The target was a conjugal transfer protein from an unclassified Methanosphaera; the sequence used may be one domain of it.

Target sequence: MNSDIINTLFSNIDKIHTTQMGIGRIKRNLKLDLDDGDVVDYCIKRISEYDEVVLKGKNYYIHVDDMIFTVNKNSFTIITAHLK

Starting design, a minibinder of 66 residues: SIEIRVPRSEMSPAGRARVERAVAEFLFRAKYSPDTGRLLSPAQRARRERIYARLLREAEEEEEEQ

Co-folded model of the target and the binder:
Amino acid sequence: MNSDIINTLFSNIDKIHTTQMGIGRIKRNLKLDLDDGDVVDYCIKRISEYDEVVLKGKNYYIHVDDMIFTVNKNSFTIITAHLK
Amino acid sequence: SIEIRVPRSEMSPAGRARVERAVAEFLFRAKYSPDTGRLLSPAQRARRERIYARLLREAEEEEEEQ
């Protein structure tokens, strides 16, 4: 059961994406100094190192160290990320 | 609403290593693969930004509702 949630997330890694506004929000919130073109790959790397994945409502909330990534469960859009 | 939490400990060390290796290989291939035209028109980009804005608003509302 719970492995199905993780398998679903990582079987769809090629769909994980965001928009230019999403990139800007993620860079600001996580204080990243990366080229815009590297932000999604950074997020995917951190998501793979998750401490915990929470599925609630329409979104995954992926906890990694002091960060939380919010990913839409249907489109795999990275909506935002925050420091705790 | 229903919330399902899956800590990393529920996956075996071998399972975690396989996920990490698969992701690393995907990112390596993406870095070294030719970018063959993921270009969007200005109208397509604007539509994607409108969809993104809706997803953000819905996520913020979900977090605020208790």
């Amino acid at each position: 059961m719970n492995s199905d949630i993780i398998n679903t997330l990582f079987s769809n890694i090629d769909k994980i994406h965001t928009t230019q506004m999403g990139i800007g929000r993620i860079k600001r919130n996580l204080k990243l100094d990366l080229d815009d073109g590297d932000v999604v790959d950074y997020c995917i790397k951190r998501i793979s190192e998750y401490d915990e994945v929470v599925l609630k409502g329409k979104n995954y909330y992926i906890h990694v160290d002091d960060m939380i990534f919010t990913v839409n469960k249907n489109s795999f859009t990275i909506i935002t990320a925050h420091l705790k | 609403s229903i919330e399902i939490r899956v800590p990393r400990s529920e996956m075996s060390p071998a399972g975690r290593a396989r996920v990490e290796r698969a992701v690393a290989e995907f990112l390596f291939r993406a870095k070294y693969s030719p970018d063959t035209g993921r270009l969007l028109s200005p109208a397509q980009r604007a539509r994607r930004e409108r969809i993104y804005a809706r997803l953000l608003r819905e996520a913020e509302e979900e977090e605020e509702e208790q």

Every structure and every binding effect described here was computed, and none was measured in the laboratory.

Following replacement of arginine 8 to histidine, valine 23 to phenylalanine and leucine 27 to threonine, binding to the target was predicted to be reduced. Arg8, in a loop of the binder, had used its side chain to hydrogen-bond to the backbone of the target's Tyr50; His8 kept only the packing on Tyr50 and Asp51 and the backbone pairing with Asp51. On the binder's first helix, Val23 had packed on the target's Phe10, Ile13 and Ser48, whereas Phe23 lay against Lys45 and Ser48. Thr27 lost the contact Leu27 had made with Asp41. The larger Phe23 may have fitted poorly beside Phe10 and Ile13, but the three replacements could not be separated. The starting design was kept.

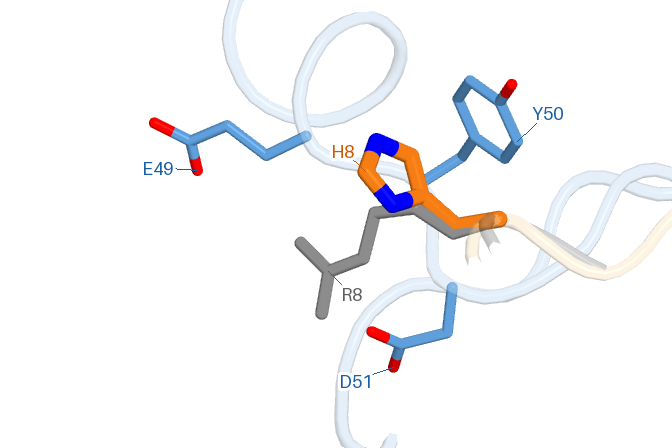
Replacement of arginine 8 to histidine, with the old side chain in gray, the new one in orange and the target's Glu49, Tyr50 and Asp51 in blue. Here and below, any dashes link polar atoms that lie close in one sampled model; the text goes by what most predictions agree on, which may be fewer bonds.

Binding was evaluated for valine 23 to isoleucine, which was predicted to hurt binding. The residue sat on the first helix, facing the target's nonpolar Phe10 and Ile13 with Ser48 alongside. In the mutant, Ile23 kept its packing on Ser48 alone. Isoleucine is as nonpolar as valine, so the extra bulk, rather than any change in polarity, was the likelier cause. Valine 23 was retained.

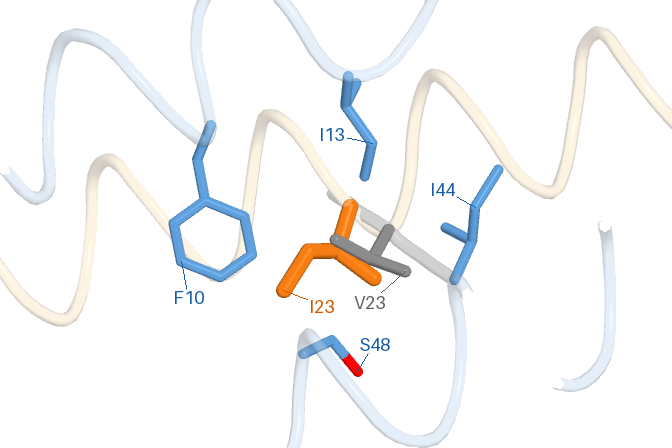
Replacement of valine 23 to isoleucine, with the target's Phe10, Ile13, Ile44 and Ser48.

A quick pass on leucine 27 to methionine suggested a change predicted to be binding-neutral. Leu27, on the first helix, had packed on the target's Asp41, and Met27 did the same. The two side chains are both nonpolar and similar in size, which probably explains the small effect. Elsewhere, the binder's Glu3 no longer formed its salt bridge with the target's Lys56, apparently at little cost. The mutant was not carried forward.

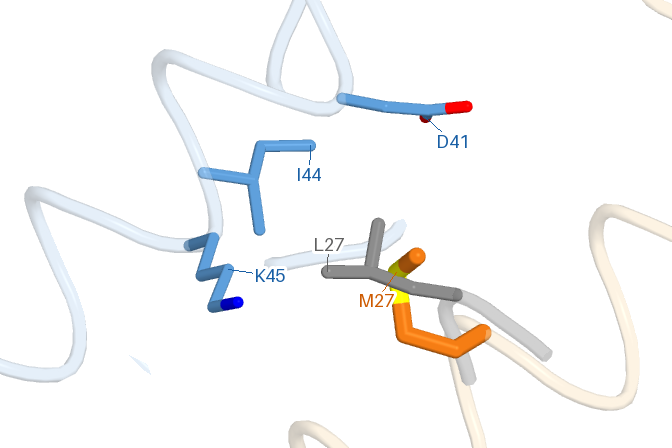
Replacement of leucine 27 to methionine, with the target's Asp41, Ile44 and Lys45.

Following replacement of glutamate 58 to alanine, binding to the target was predicted to be greatly reduced. Glu58, on the binder's second helix, had formed a salt bridge with the target's Lys58. Alanine carries no charge and could not replace that attraction, a plausible reason for the predicted loss. The model did not settle on a reliable placement for this mutant, however, so its new contacts could not be compared. Glu58 stayed in the design.

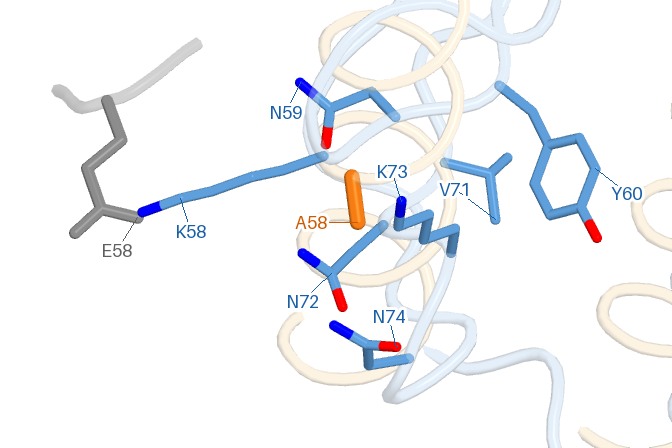
Replacement of glutamate 58 to alanine, the mutant laid onto the earlier design's pose, with the target's Lys58, Asn59, Tyr60, Val71, Asn72, Lys73 and Asn74.

Binding was evaluated for serine 1 to aspartate, glutamate 49 to aspartate and alanine 59 to glycine together, and the combination was predicted to hurt binding severely. Ser1, at the start of the binder, had only grazed the target's Lys56. On the second helix, Glu49 had packed on Thr19 and Met21 and hydrogen-bonded through its side chain to Thr19 and to the backbone of Gln20 and Met21, while Ala59 had packed on Ile79. Aspartate is shorter than glutamate and may not have reached the same partners. No dependable pose was obtained, and the three effects remained entangled. The best design so far was unchanged.

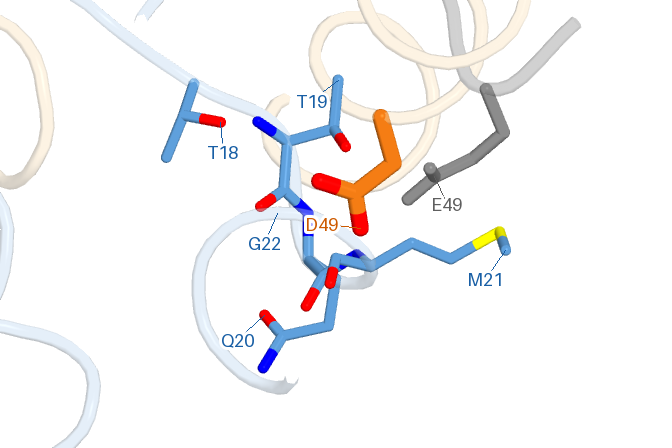
Replacement of glutamate 49 to aspartate, the mutant laid onto the earlier design's pose, with the target's Thr18, Thr19, Gln20, Met21 and Gly22.

In a quick pass on proline 7 to arginine, aspartate 35 to serine and arginine 48 to histidine, the set was predicted to help binding. Pro7, on the binder's first strand, had only skimmed the target's Tyr50, Asp51 and Glu52; Arg7 packed on Glu52 and formed a salt bridge with it. Residue 35, in the loop between the helices, had no lasting contact before or after, and residue 48, on the second helix, lightly touched Thr19 in both forms. The binder's Glu62 gained contacts with the target's Gly57 and Lys58, while Glu3 lost its salt bridge with Lys56. The new opposite-charge pair at Arg7 may have contributed, but the predicted gain belonged to the set. All three replacements were carried forward.

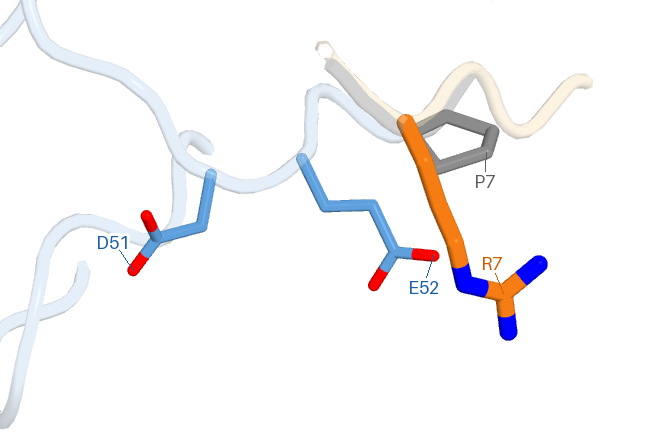
Replacement of proline 7 to arginine, with the target's Asp51 and Glu52.

Following replacement of alanine 22 to isoleucine, binding to the target was predicted to be enhanced. Residue 22, on the first helix, lay at the edge of the target's Phe10 and Ile13, and its contacts with them were light both before and after. A larger nonpolar side chain suits such neighbours, which may account for the predicted gain, although the contacts did not show it directly. Ile22 became part of the best design so far.

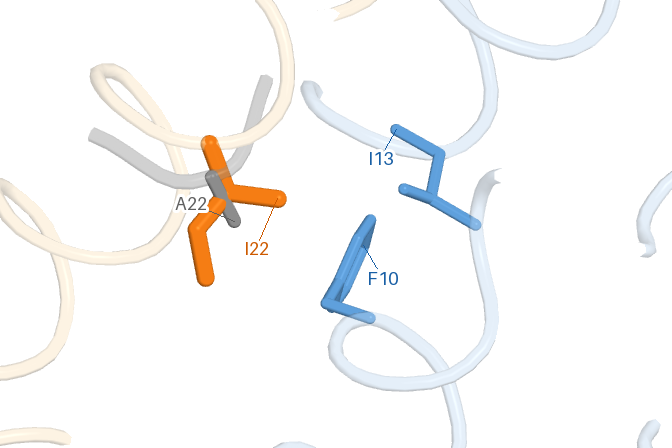
Replacement of alanine 22 to isoleucine, with the target's Phe10 and Ile13.

Binding was evaluated for glutamate 20 to phenylalanine, which was predicted to help binding. Glu20, on the first helix, had made no lasting contact; Phe20 lightly touched the target's Ser48 and Glu49. Removing a negative charge from the neighbourhood of Glu49 may have helped. The binder also shifted on the target. Val19 now packed on Ser48, Ser33 hydrogen-bonded to the backbone of Gly37, and Pro34 packed on Val40, while the binder's Glu49 lost its contacts with Thr19 and the backbone of Gln20. Phe20 was carried forward, and this new placement became the reference.

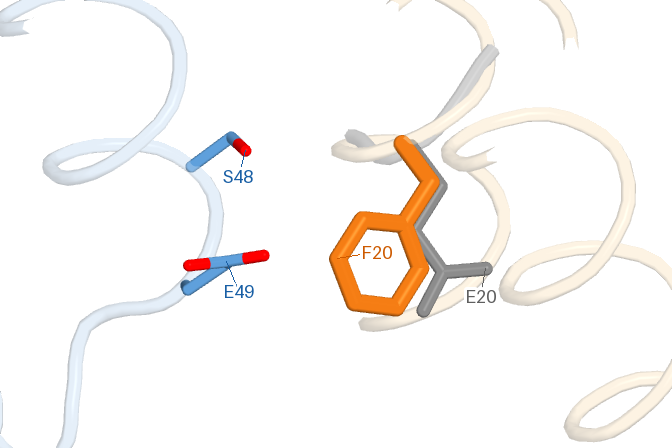
Replacement of glutamate 20 to phenylalanine, with the target's Ser48 and Glu49.

A quick pass on arginine 47 to phenylalanine suggested no clear change in predicted binding. Arg47, on the second helix, had formed a salt bridge with the target's Asp38. Phe47 gave that up but packed on Leu34, Asp38 and Asp41, and the binder's Phe20, Ser35 and Ile51 gained contacts with Glu49, Asp41 and Asp41 respectively. The new packing seemed to offset the lost charge pair. Arg47 was kept.

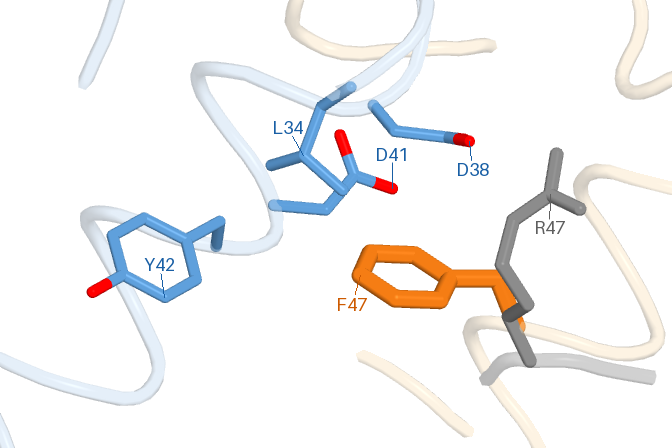
Replacement of arginine 47 to phenylalanine, with the target's Leu34, Asp38, Asp41 and Tyr42.

Following replacement of isoleucine 22 to valine, binding to the target was predicted to be essentially unaltered. In the shifted pose, Ile22 packed on the target's Phe10; Val22 touched Phe10 and Ile13 only lightly. Both side chains are nonpolar and differ little in size, which probably made them interchangeable here. The best design so far retained Ile22.

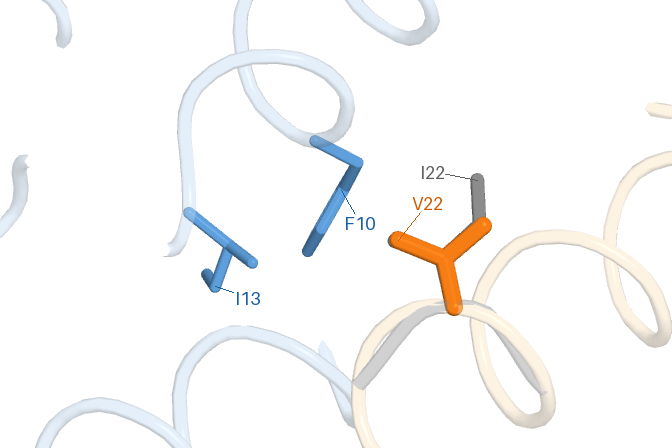
Replacement of isoleucine 22 to valine, with the target's Phe10 and Ile13.

Binding was evaluated for serine 35 to histidine, which was predicted to hurt binding badly. After the shift, Ser35 in the connecting loop had come to hydrogen-bond through its side chain to the backbone of the target's Gly37 and Val40, and to pack on both. His35 packed on Ile23 and Val40 without those hydrogen bonds. Its neighbours suffered too: Ser33 lost its hydrogen bond to the backbone of Gly37, and Pro34 its packing on Asp41 and Ile44. Histidine was probably too large for this close fit. Ser35 was retained.

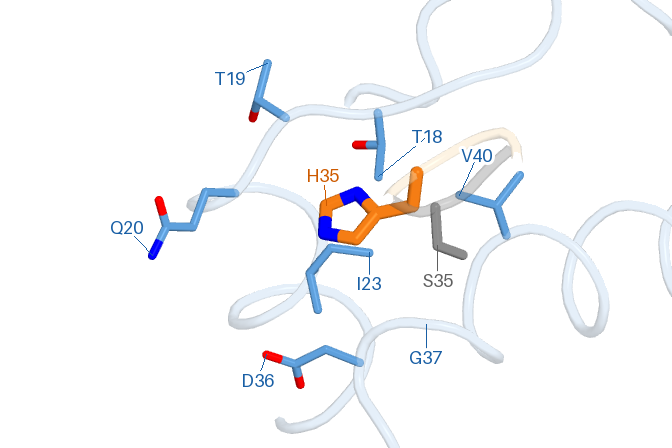
Replacement of serine 35 to histidine, with the target's Thr18, Thr19, Gln20, Ile23, Asp36, Gly37 and Val40.

A quick pass on valine 23 to isoleucine, now in the shifted design, suggested a large predicted loss of binding. Ile23 still packed on the target's Phe10, Ile13 and Ser48, as Val23 had. The only other change seen was that the binder's Val19 no longer packed on Ser48, which seemed too little to explain so large an effect. Extra bulk on this face of the helix remained a possible cause. Val23 stayed.

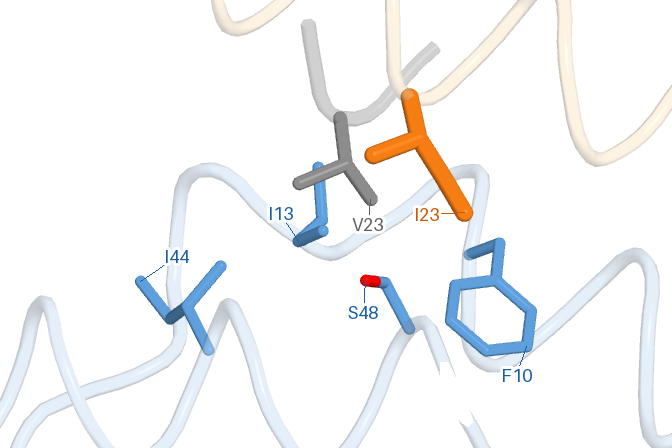
Replacement of valine 23 to isoleucine in the later design, with the target's Phe10, Ile13, Ile44 and Ser48.

Following replacement of glutamate 3 to alanine, valine 6 to leucine and proline 34 to tyrosine, binding to the target was predicted to be greatly reduced. Ala3 kept packing on the target's Lys56 but not Val54. Leu6, on the first strand, preserved all of Val6's contacts: packing on Asn2, Ile5 and Ile6, and backbone pairing with Val53. In the loop, Tyr34 held Val40 but lost Asp41 and Ile44, and the neighbouring Ser35 lost its hydrogen bond to the backbone of Gly37. The bulkier Tyr34 may have disturbed the loop, though no single replacement could be blamed. None was adopted.

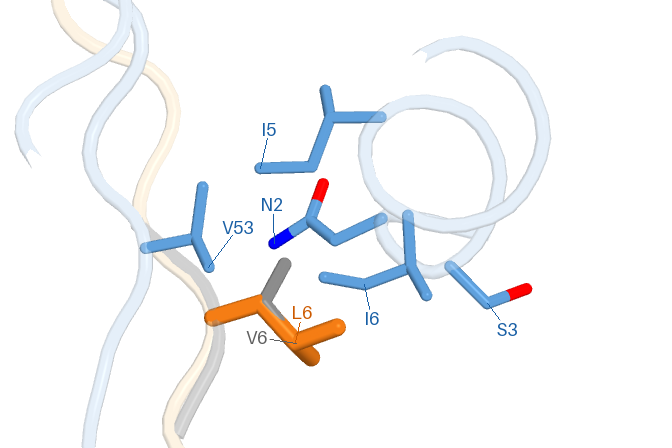
Replacement of valine 6 to leucine, with the target's Asn2, Ser3, Ile5, Ile6 and Val53.

Binding was evaluated for arginine 47 to alanine, which was predicted to hurt binding. The salt bridge between Arg47 and the target's Asp38 disappeared, and Ala47 made no lasting contact of its own. Alanine was presumably too small to compensate by packing, as phenylalanine had appeared to do at this position. Arg47 was kept again.

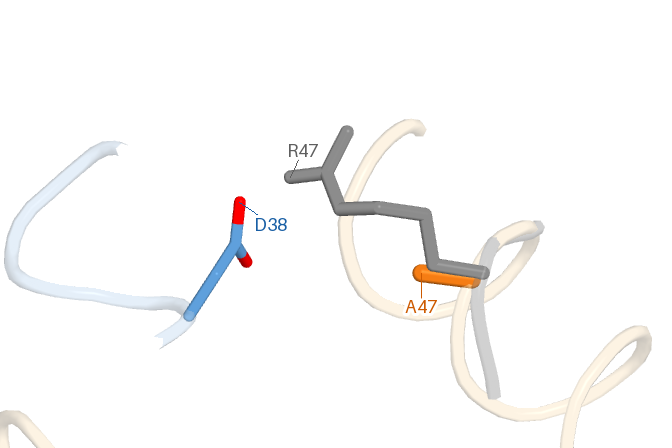
Replacement of arginine 47 to alanine, with the target's Asp38.

A quick pass on glutamate 3 to arginine, arginine 5 to phenylalanine and leucine 55 to proline suggested a large predicted loss of binding. Glu3 had packed on the target's Val54 and Lys56, Arg5 on the first strand had packed on Glu52 and Val54 with a salt bridge to Glu52, and Leu55 on the second helix had only grazed Ser48. Exchanging Arg5 for an uncharged side chain removed a charged partner of Glu52, one likely contributor. The mutant had no trustworthy pose, and its three effects could not be told apart. The best design so far stood.

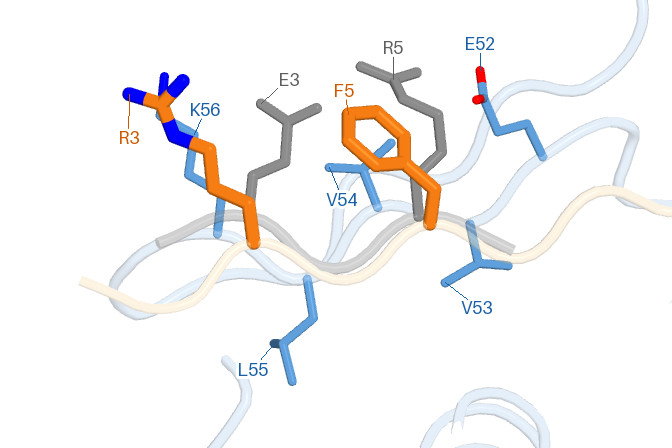
Replacements of arginine 5 to phenylalanine and glutamate 3 to arginine, with the target's Glu52, Val53, Val54, Leu55 and Lys56.

Following replacement of serine 35 to glutamate, binding to the target was predicted to be greatly reduced. Ser35's hydrogen bonds to the backbone of Gly37 and Val40 vanished, and Glu35 found no lasting contact. Ser33 lost its hydrogen bond to the backbone of Gly37, Pro34 its packing on Asp41, and Val19 its packing on Ser48. A negative charge was probably unwelcome near the target's Asp36, Asp38 and Asp41. Ser35 remained.

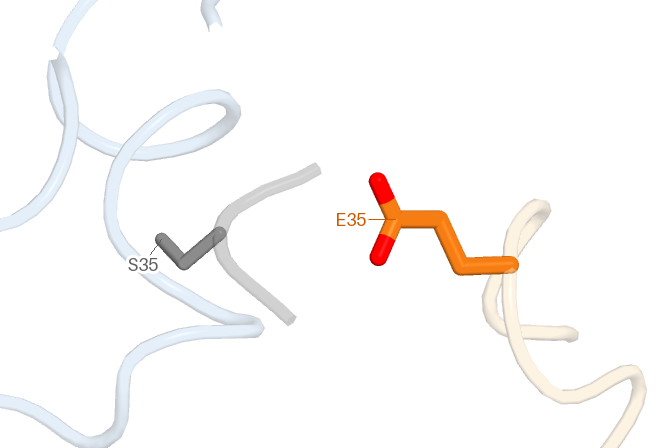
Replacement of serine 35 to glutamate, the old binder laid onto the new pose, with no target residue close enough to be drawn.

Binding was evaluated for phenylalanine 26 to asparagine, lysine 31 to tyrosine and serine 35 to glutamate together, and the set was predicted to hurt binding severely. On the first helix, Phe26 had packed on the target's Ile13 and Asp14, whereas Asn26 packed on Ser11. Tyr31 merely brushed Asp41, where Lys31 had made no lasting contact, and Glu35 again lost everything Ser35 had held. Since serine 35 to glutamate alone had also been predicted to be far worse, it could account for much of the loss; the share of the other two stayed unknown. The set was discarded.

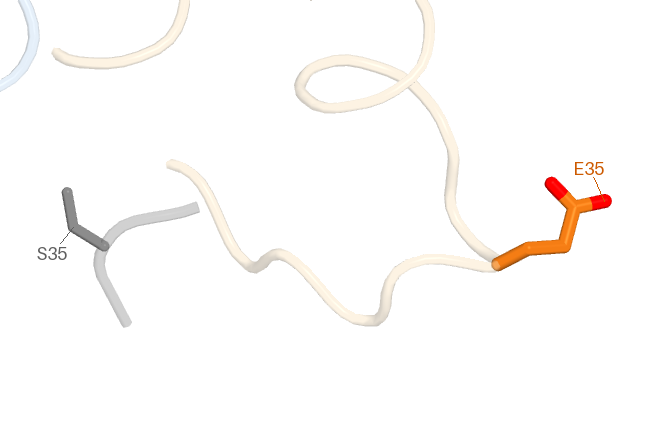
Replacement of serine 35 to glutamate within the triple mutant, the old binder laid onto the new pose, with no target residue close enough to be drawn.

A quick pass on serine 35 to aspartate suggested a large predicted loss of binding. Asp35 still packed on the target's Val40, but both hydrogen bonds to the target backbone were gone, along with that of Ser33 and the packing of Pro34 on Asp41 and Ile44. Aspartate is only slightly larger than serine, so its negative charge beside an acidic stretch of the target was the likelier problem. Ser35 was kept.

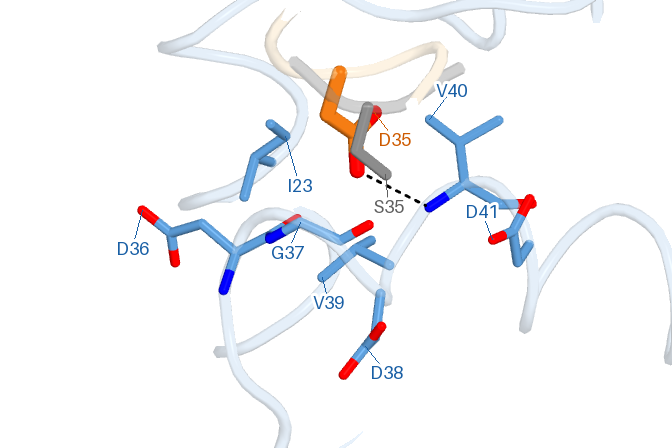
Replacement of serine 35 to aspartate, with the target's Ile23, Asp36, Gly37, Asp38, Val39, Val40 and Asp41.

Following replacement of arginine 7 to glutamine, binding to the target was predicted to be about unaltered. Gln7, on the first strand, still packed on the target's Glu52 but lacked the salt bridge, and the binder's Phe20 gained packing on Glu49. The polar glutamine probably remained compatible with Glu52, so the charge at position 7 did not appear essential. Arg7 was retained.

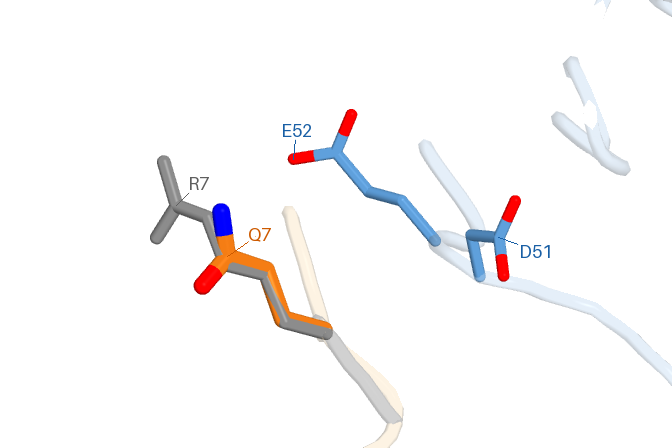
Replacement of arginine 7 to glutamine, with the target's Asp51 and Glu52.

The best design overall was therefore the one reached with phenylalanine 20, which also carried Arg7, Ile22, Ser35 and His48. It was predicted to bind far better than the starting design.

Final design: SIEIRVRRSEMSPAGRARVFRIVAEFLFRAKYSPSTGRLLSPAQRARHERIYARLLREAEEEEEEQ

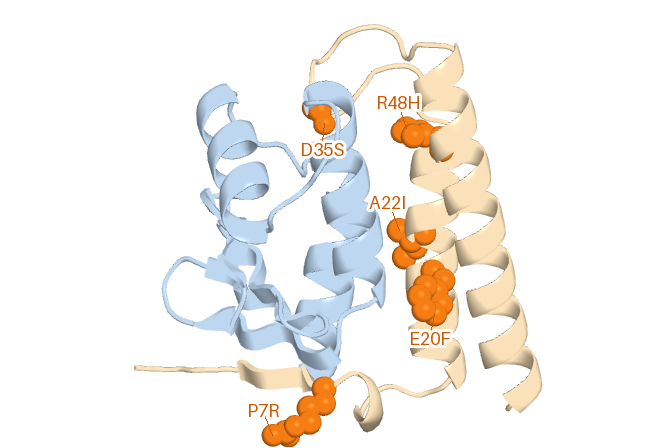
The whole final complex, with the target in pale blue, the binder in pale orange and the side chains that differ from the start as orange spheres.

Taken together, the predictions favoured a binder that met this target on three fronts. The first strand and the loop after it lay along target residues 51 to 55, with backbone hydrogen bonds from Ile4, Val6 and Arg8. Here, nonpolar side chains at positions 4 and 6 suited the target's Ile5 and Ile6, and a positive charge at position 5 suited Glu52. At position 7, arginine and glutamine were predicted to serve about equally well.

The first helix needed nonpolar side chains towards Phe10 and Ile13. Isoleucine or valine was suitable at position 22, and phenylalanine was favoured over glutamate at position 20. Position 23 called for valine: isoleucine was predicted to be worse in two backgrounds, and phenylalanine did poorly in a combined mutant. Phe26 appeared useful, but was never tested alone.

The connecting loop was the most exacting region. In the final pose, serine at position 35 was favoured, being small, uncharged and able to hydrogen-bond to the backbone of Gly37 and Val40; histidine, glutamate and aspartate were all predicted to be much worse. On the second helix, position 47 needed a side chain that engaged the target, either arginine facing Asp38 or phenylalanine packing nearby, but not alanine.

The predictions thus advised against bulk at position 23, and against bulk or negative charge at position 35. The lesson from Glu58, whose replacement was predicted to be costly in the starting design, was less certain to carry over, because the binder later shifted and the final interface no longer showed that contact. The replacements at positions 3, 5, 6, 34 and 55 were tried only in combination, so their separate effects remained open.